User: What surface does this 89-residue minibinder cover on its target, dienelactone hydrolase from Sulfolobus islandicus?

Target sequence, possibly one domain: MKVNLMHIADEINVPILIAHSKGDEVLDFRFSMEFYNQIKFTDKQILLFDKGGHIFYDYEVRQRLYKEVTEWLIKRLK

Starting binder: PPPLVVVKKGGVTIISDPPPPSKNTNVALLIPALLSENAAKKKDDDDVDDLLGALLPYVERELKERGIDDTKIRRVRRAFRRPRRLLSA

The two are predicted to dock like this:
């Protein structure tokens, strides 16, 4: 994971959204923060959810994830 | 390092650089839960399929209702379903 993400961060030249749960028990969310920080493209955003675990299993957390992703996309696709 | 904009809203912390003009219809999405490479614990594949199976239809429906054309929706869908290509390339 780490080596591939670092290489990819340098190559990002499009708007990027990252979404991660702070309580992720599978992958530490700090890896997503590191990846975010390495991205040189300026249109970058990261969403850090307080709840939901690795797969965003809480219904309300998933609804929030869906809405945030959708709004982020609409602002860039219109 | 450039200053970060931090907004906390309803259990989500949103961090971004100062808002740039966004004019590119090509976008990237990284949700680590959808990366099978990190699902070494096996059975998490069913949970990933469940999350993806709910997220994509919601996004596609909303984009269509907001007037986003099918070509752009297909591009979003393809990038969404194939995060491994970004990692493998």
């Amino acid at each position: 994971m780490k080596v591939n993400l670092m290489h990819i961060a340098d190559e990002i030249n499009v708007p990027i959204l990252i979404a991660h749960s702070k309580g992720d028990e599978v992958l530490d969310f700090r890896f997503s923060m590191e990846f975010y920080n390495q991205i040189k493209f300026t249109d970058k955003q990261i969403l850090l959810f307080d709840k939901g675990g690795h797969i965003f299993y809480d219904y309300e957390v998933r609804q929030r994830l869906y809405k945030e992703v959708t709004e982020w996309l609409i602002k860039r696709l219109k | 390092p450039p200053p970060l904009v931090v907004v906390k809203k309803g259990g989500v912390t949103i961090i971004s650089d100062p808002p740039p003009p966004s004019k590119n219809t090509n976008v990237a999405l990284l949700i680590p839960a959808l990366l099978s490479e990190n699902a070494a614990k096996k059975k998490d594949d069913d949970d990933v399929d469940d999350l993806l199976g709910a997220l994509l239809p919601y996004v596609e429906r909303e984009l269509k209702e907001r007037g986003i054309d099918d070509t752009k929706i297909r591009r979003v869908r393809r990038a969404f379903r194939r995060p491994r290509r970004l990692l493998s390339a």

Reply: It covers two target strands, pairing backbones around Leu17 and Leu48, and a largely hydrophobic helix face from Arg62 to Leu77. Every structure and outcome here is a computed view of the interface, with nothing measured in a lab.

User: Binder Thr13 pairs with target Leu48, while binder Asp17 hydrogen-bonds to target Tyr36 and touches Lys44. Do T13E and D17L reduce predicted binding?

Reply: No, they are predicted to increase it. Glu13 keeps the pairing and adds a salt bridge to target Lys22, while Leu17 rests against target Thr42 and Lys44. The charge pair may help, though neither mutation is isolated. This mutant becomes the baseline, which changes only when a mutant beats it.

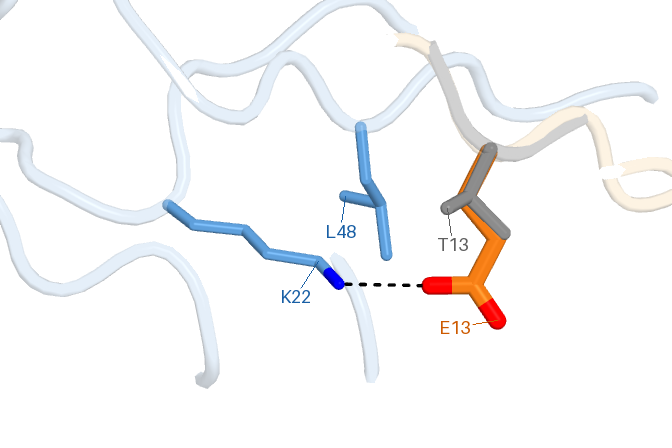
T13E, with the old side chain gray, the new one orange, and target Lys22 and Leu48 blue. Throughout, dashed lines are the polar contacts of just the one model drawn; some don't hold up in repeat predictions, and the text doesn't count them.

User: Glu13 holds that bridge, and binder Ala54 touches target Tyr66. What are E13M and A54W likely to do to binding?

Reply: They are predicted to diminish it greatly. Met13 loses steady contact, Trp54 meets target Arg62, Leu65 and Tyr66, and the pose shifts. The binder's turn at 9–11 loses its hydrogen bonds to target Arg64 and Asp50. The missing bridge or tryptophan's bulk could be responsible.

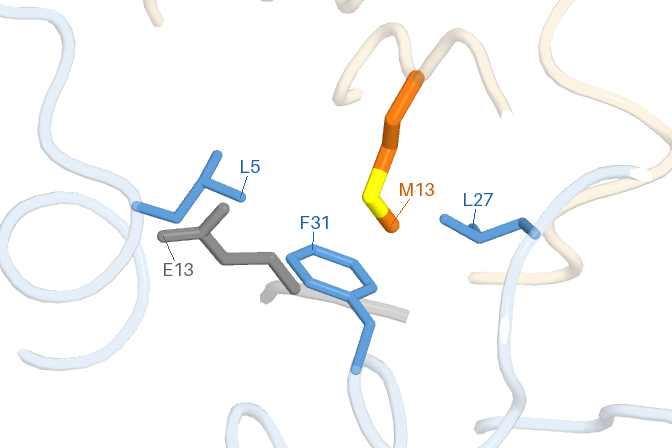
E13M near target Leu5, Leu27 and Phe31, with the old binder overlaid on the new pose.

User: Binder Gly11 pairs with target Asp50, and binder Leu86 touches target Ile8. Claim: the G11Y, L86Y mutant is predicted to bind better than the baseline. Agree or disagree?

Reply: Disagree; modelled binding is worse. Neither tyrosine finds a steady partner, the pose moves, and the turn lets go again. Perhaps that turn needs glycine's flexibility.

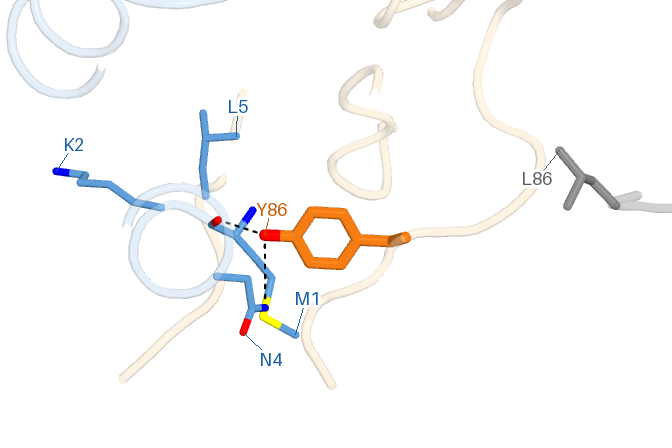
L86Y near target Met1, Lys2 and Leu5, with the old binder overlaid on the new pose.

User: Binder Ser16 touches target Gln45, and binder Asp47 grazes target Tyr57 and Arg62. Is S16Q with D47K neutral for predicted binding?

Reply: Yes, roughly neutral. Gln16 hydrogen-bonds to target Gln45, and Lys47 lies against target Ile55 and Tyr57. Binder Ser22 loses its bonds to target Asp43, possibly offsetting those gains.

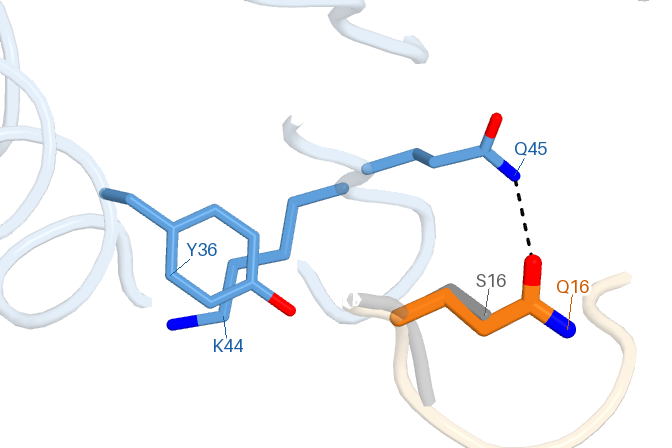
S16Q with target Tyr36, Lys44 and Gln45.

User: Binder Leu55 and Leu86 touch target Tyr66 and Ile8, respectively. With L55N and L86I, would predicted binding suffer?

Reply: Yes, it would. Asn55 still meets target Tyr66, and Ile86 reaches target Ile8 and Ile12. Polar asparagine probably suits the aromatic ring less well than leucine does.

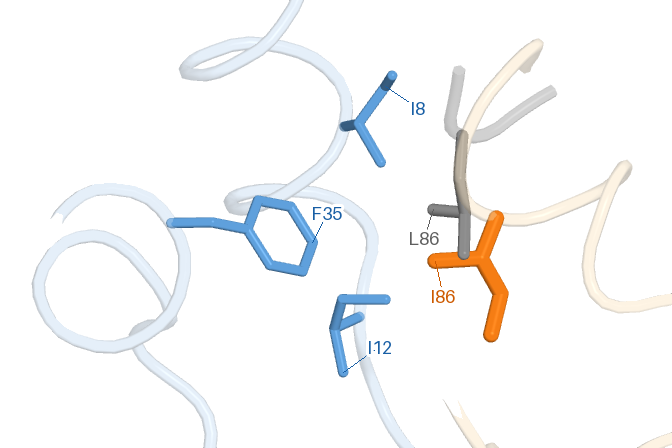
L86I with target Ile8, Ile12 and Phe35.

User: Binder Leu55 rests on target Tyr66, and binder Arg66 on target Ile74. Do L55R and R66A reduce modelled binding?

Reply: Yes, they reduce it. Arg55 only brushes the tyrosine, while Ala66 keeps target Ile74 and makes a backbone hydrogen bond to Lys78. Losing hydrophobic packing at 55 is again a plausible cause.

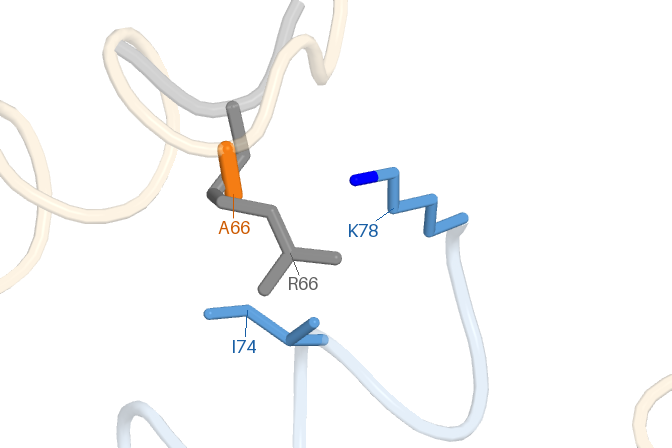
R66A with target Ile74 and Lys78.

User: Binder Asp47 skims target Tyr57 and Arg62, and binder Arg66 touches target Ile74. What are D47L and R66W likely to do?

Reply: Likely nothing to predicted binding. Leu47 contacts target Ile55 and Tyr57, and Trp66 contacts target Ile74 and Lys78. Binder Leu63 loses target Leu77, which may cancel the added packing.

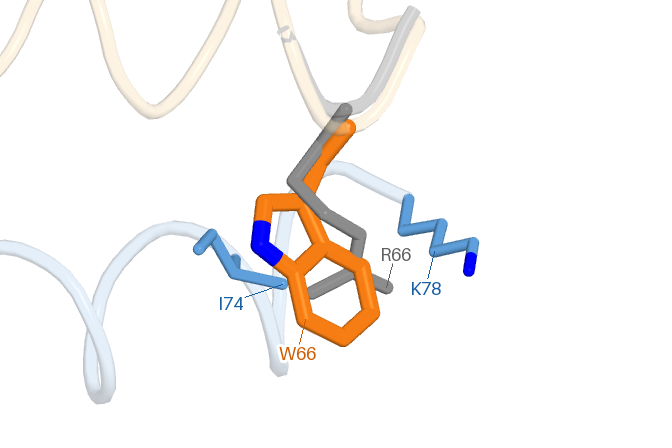
R66W with target Ile74 and Lys78.

User: Binder Pro32 touches target His20 and Leu27, and binder Glu62 touches target Thr70. Claim: P32L with E62L improves predicted binding. Agree or disagree?

Reply: Disagree; it is predicted to bind worse. Both leucines keep those partners, and Leu32 adds a backbone bond to target Ala19, though binder Ala54 loses target Tyr66. The contacts don't clearly explain the decline.

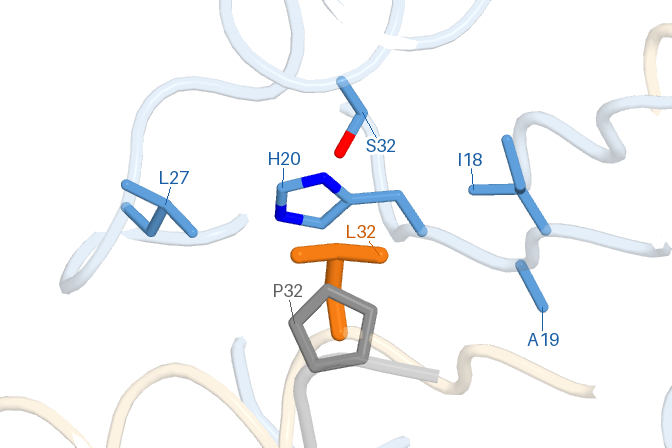
P32L with target Ala19, His20 and Leu27.

User: Binder Lys9's backbone bonds to target Arg64. Binder Leu30 pairs with target Leu17 and Ala19 and touches Ile18 and Phe35. Is K9L with L30I neutral?

Reply: No, it is predicted to be severely detrimental. Ile30 keeps its pairing, but the pose shifts, Leu9 meets target Leu5, and the turn's hydrogen bonds vanish. That suggests trouble at the turn, without isolating K9L.

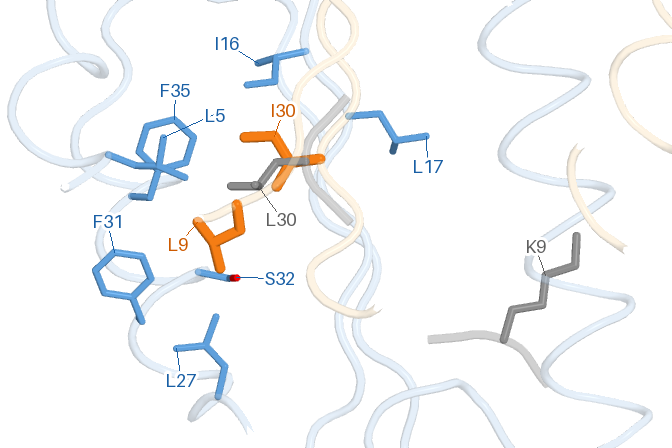
L30I and K9L with target Leu5, Ile16, Leu17 and Phe35.

User: In the binder's loops, Ser22 bonds to target Asp43, Ala33 touches target Ile55 and Phe56, and Ser36 has no steady partner. With S22R, A33V and S36G, would predicted binding suffer?

Reply: Yes, it would suffer. None of the new residues holds a contact, and binder Pro32 loses target Leu27. Arginine or valine may be too large for its site.

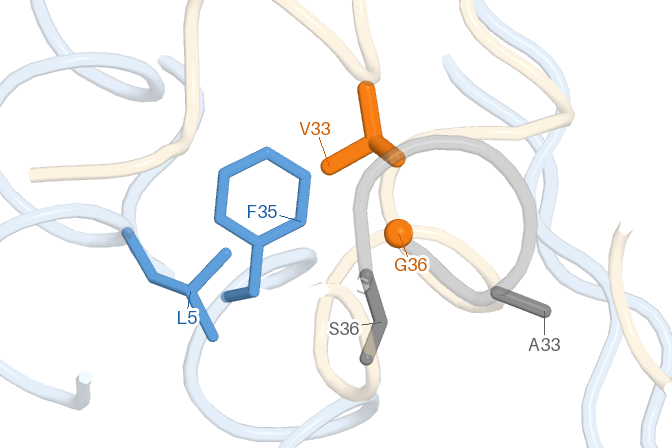
A33V and S36G near target Leu5 and Phe35, with the old binder overlaid on the new pose.

User: Binder Leu30 sits against target Ile18 and Phe35, and binder Arg85 grazes target Ile8. Do L30V and R85M reduce predicted binding?

Reply: No, it holds. Val30 loses target Ile18 but keeps Phe35 and the strand pairing, which may be enough. Met85 has no lasting contact.

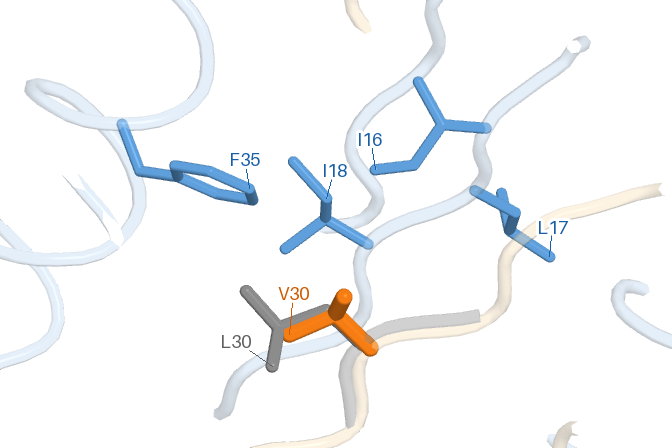
L30V with target Leu17, Ile18 and Phe35.

User: Binder Gly10 and Lys72 hydrogen-bond to target Arg64 and Leu77, respectively, and binder Ala54 touches target Tyr66. What are G10A, A54K and K72R likely to do?

Reply: Little or nothing to modelled binding. Ala10 and Arg72 preserve those bonds. Lys54 approaches the like-charged target Arg62, apparently without much net cost.

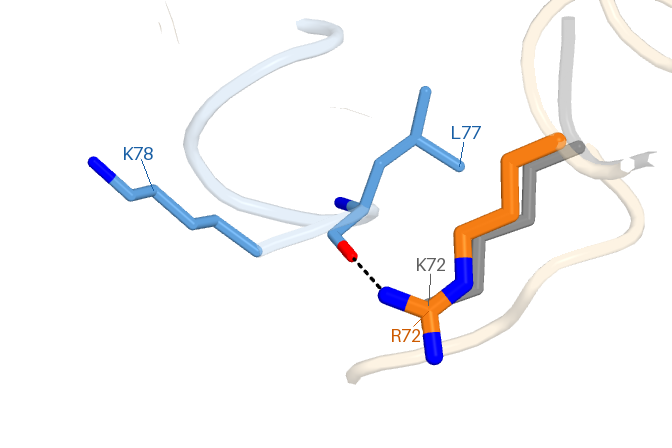
K72R with target Leu77 and Lys78.

User: Binder Asp50 brushes target Arg62, while Ala54 and Lys72 contact target Tyr66 and Leu77. Claim: D50N, A54V and K72A together improve predicted binding. Agree or disagree?

Reply: Disagree; it's about equal. Asn50 and Val54 keep similar contacts, while Ala72 only skims target Leu77. The lysine's hydrogen bond seems dispensable here.

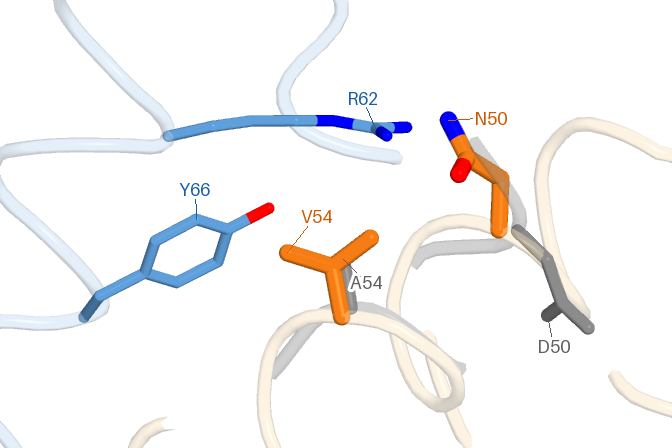
A54V and D50N with target Arg62 and Tyr66.

User: Binder Ile14 touches target Gln45 and Leu47, Leu30 touches target Ile18 and Phe35, and Tyr58 touches target Tyr66. Are I14Y, L30F and Y58H neutral together?

Reply: Yes, neutral by prediction. Tyr14 hydrogen-bonds to target Arg64 and Glu68, Phe30 adds target Leu5, and His58 keeps target Tyr66. Packing lost elsewhere, including binder Leu29 against target Trp72, may balance the gains.

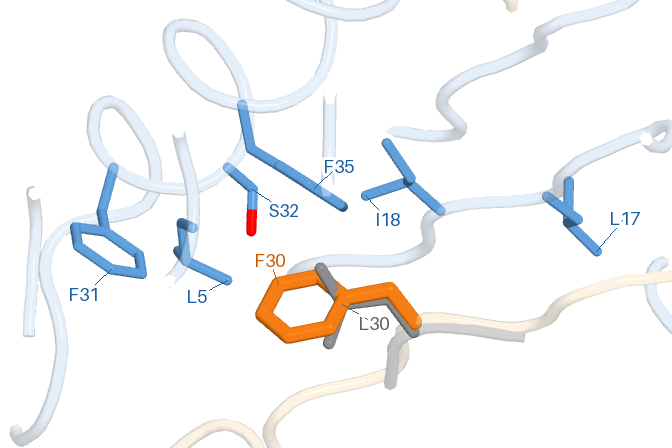
L30F with target Leu5, Ile18 and Phe35.

User: Binder Asp49 has no steady partner, Ile68 touches target Leu77 and Lys78, and Phe80 touches target Val69. With D49K, I68Y and F80M, would predicted binding suffer?

Reply: Yes, it would. Tyr68 meets target Ile74 and Leu77, while Lys49 and Met80 hold no contact. Losing phenylalanine's packing or accommodating tyrosine may disturb the fit along the target helix.

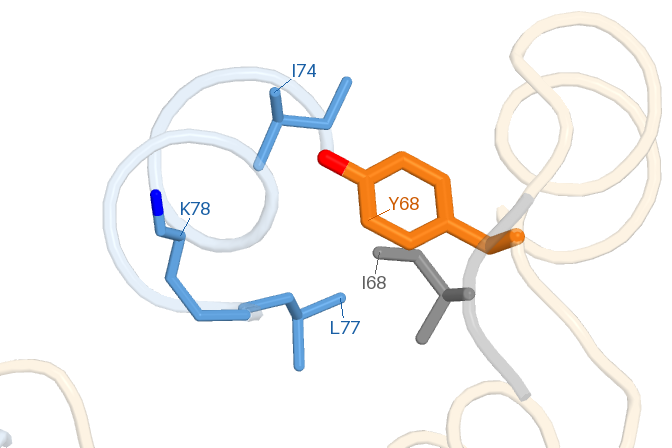
I68Y with target Ile74, Leu77 and Lys78.

User: Binder Leu63 nestles among target Leu73, Ile74 and Leu77, Leu30 touches target Ile18 and Phe35, and Arg85 grazes target Ile8. Do L30F, L63Y and R85I reduce predicted binding?

Reply: Yes, they reduce it. Tyr63 hydrogen-bonds to the target backbone at Leu73 and Leu77, Phe30 adds target Phe31, and Ile85 meets target Ile8 and Phe35. Since L30F also appears in a neutral mutant, the other mutations look likelier causes, perhaps through crowding at 63.

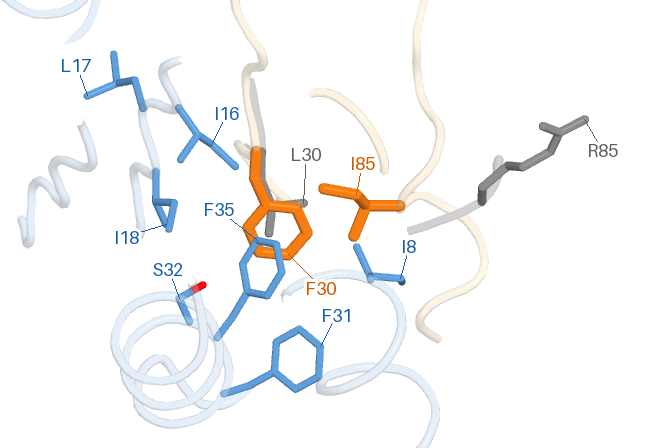
L30F and R85I with target Ile8, Ile18, Phe31 and Phe35.

User: Binder Ser22 bonds to target Asp43, Ile31 skims target Ala19 and Phe56, and Ala33 touches target Ile55 and Phe56. What are S22T, I31F and A33G likely to do to binding?

Reply: They are predicted to enhance it, so all three join the baseline. Thr22 keeps a backbone bond to target Asp43 and adds packing against Pro15. Phe31 settles against target Ala19 and Leu65, while Gly33 makes only glancing contact. The ring may fill hydrophobic space that isoleucine leaves open, but the credit is shared.

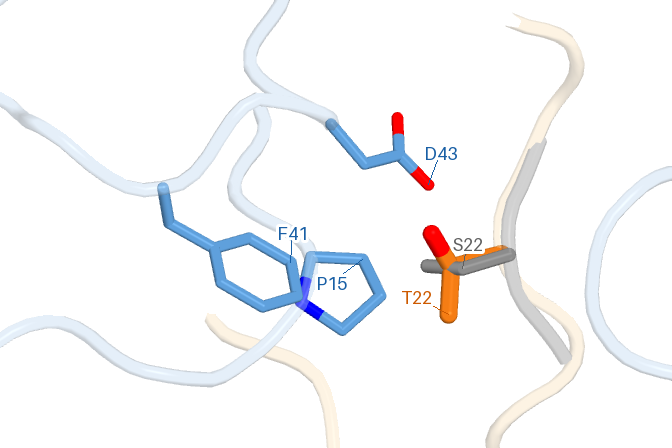
S22T with target Pro15, Phe41 and Asp43.

User: Which design comes out best overall?

Reply: The one carrying T13E, D17L, S22T, I31F and A33G. It is predicted to bind better than the start, with a confidently modelled interface.

Its sequence: PPPLVVVKKGGVEIISLPPPPTKNTNVALLFPGLLSENAAKKKDDDDVDDLLGALLPYVERELKERGIDDTKIRRVRRAFRRPRRLLSA

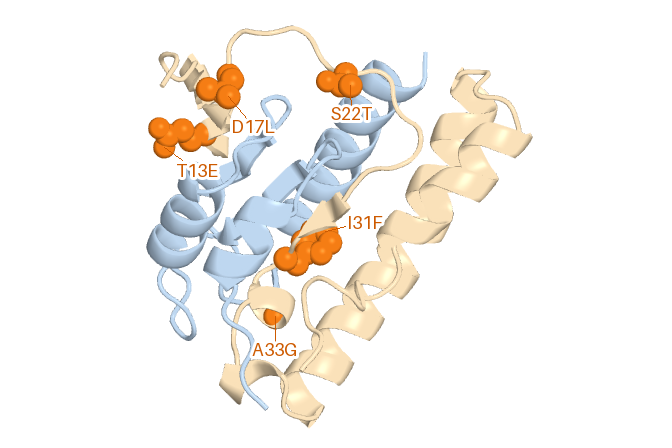
The final complex, with the target pale blue, the binder pale orange and the mutated side chains as orange spheres.

User: What does this target want from a binder?

Reply: The predictions favor backbone pairing surrounded by hydrophobic packing, though every side-chain preference is inferred from combined mutations. Binder positions 13 and 15 pair with target Leu48 and Ile46, and positions 28 and 30 with target Pro15, Leu17 and Ala19. The turn at 9–11 holds target Arg64 and Asp50, and it detaches in both of the largest predicted losses.

Favored binder side chains are an acid at 13 facing target Lys22, leucine at 17, threonine at 22, and an aromatic at 31 against target Ala19 and Leu65, followed by proline and a tiny residue. Against the target helix, the predictions favor keeping the binder's nonpolar Leu55, Leu63, Ile68 and Phe80.

They argue against disturbing the turn, putting polar residues at 55, or placing tyrosine at 63 or 68. Binder positions 47 and 72 appear tolerant, and extra contacts alone do not ensure better predicted binding.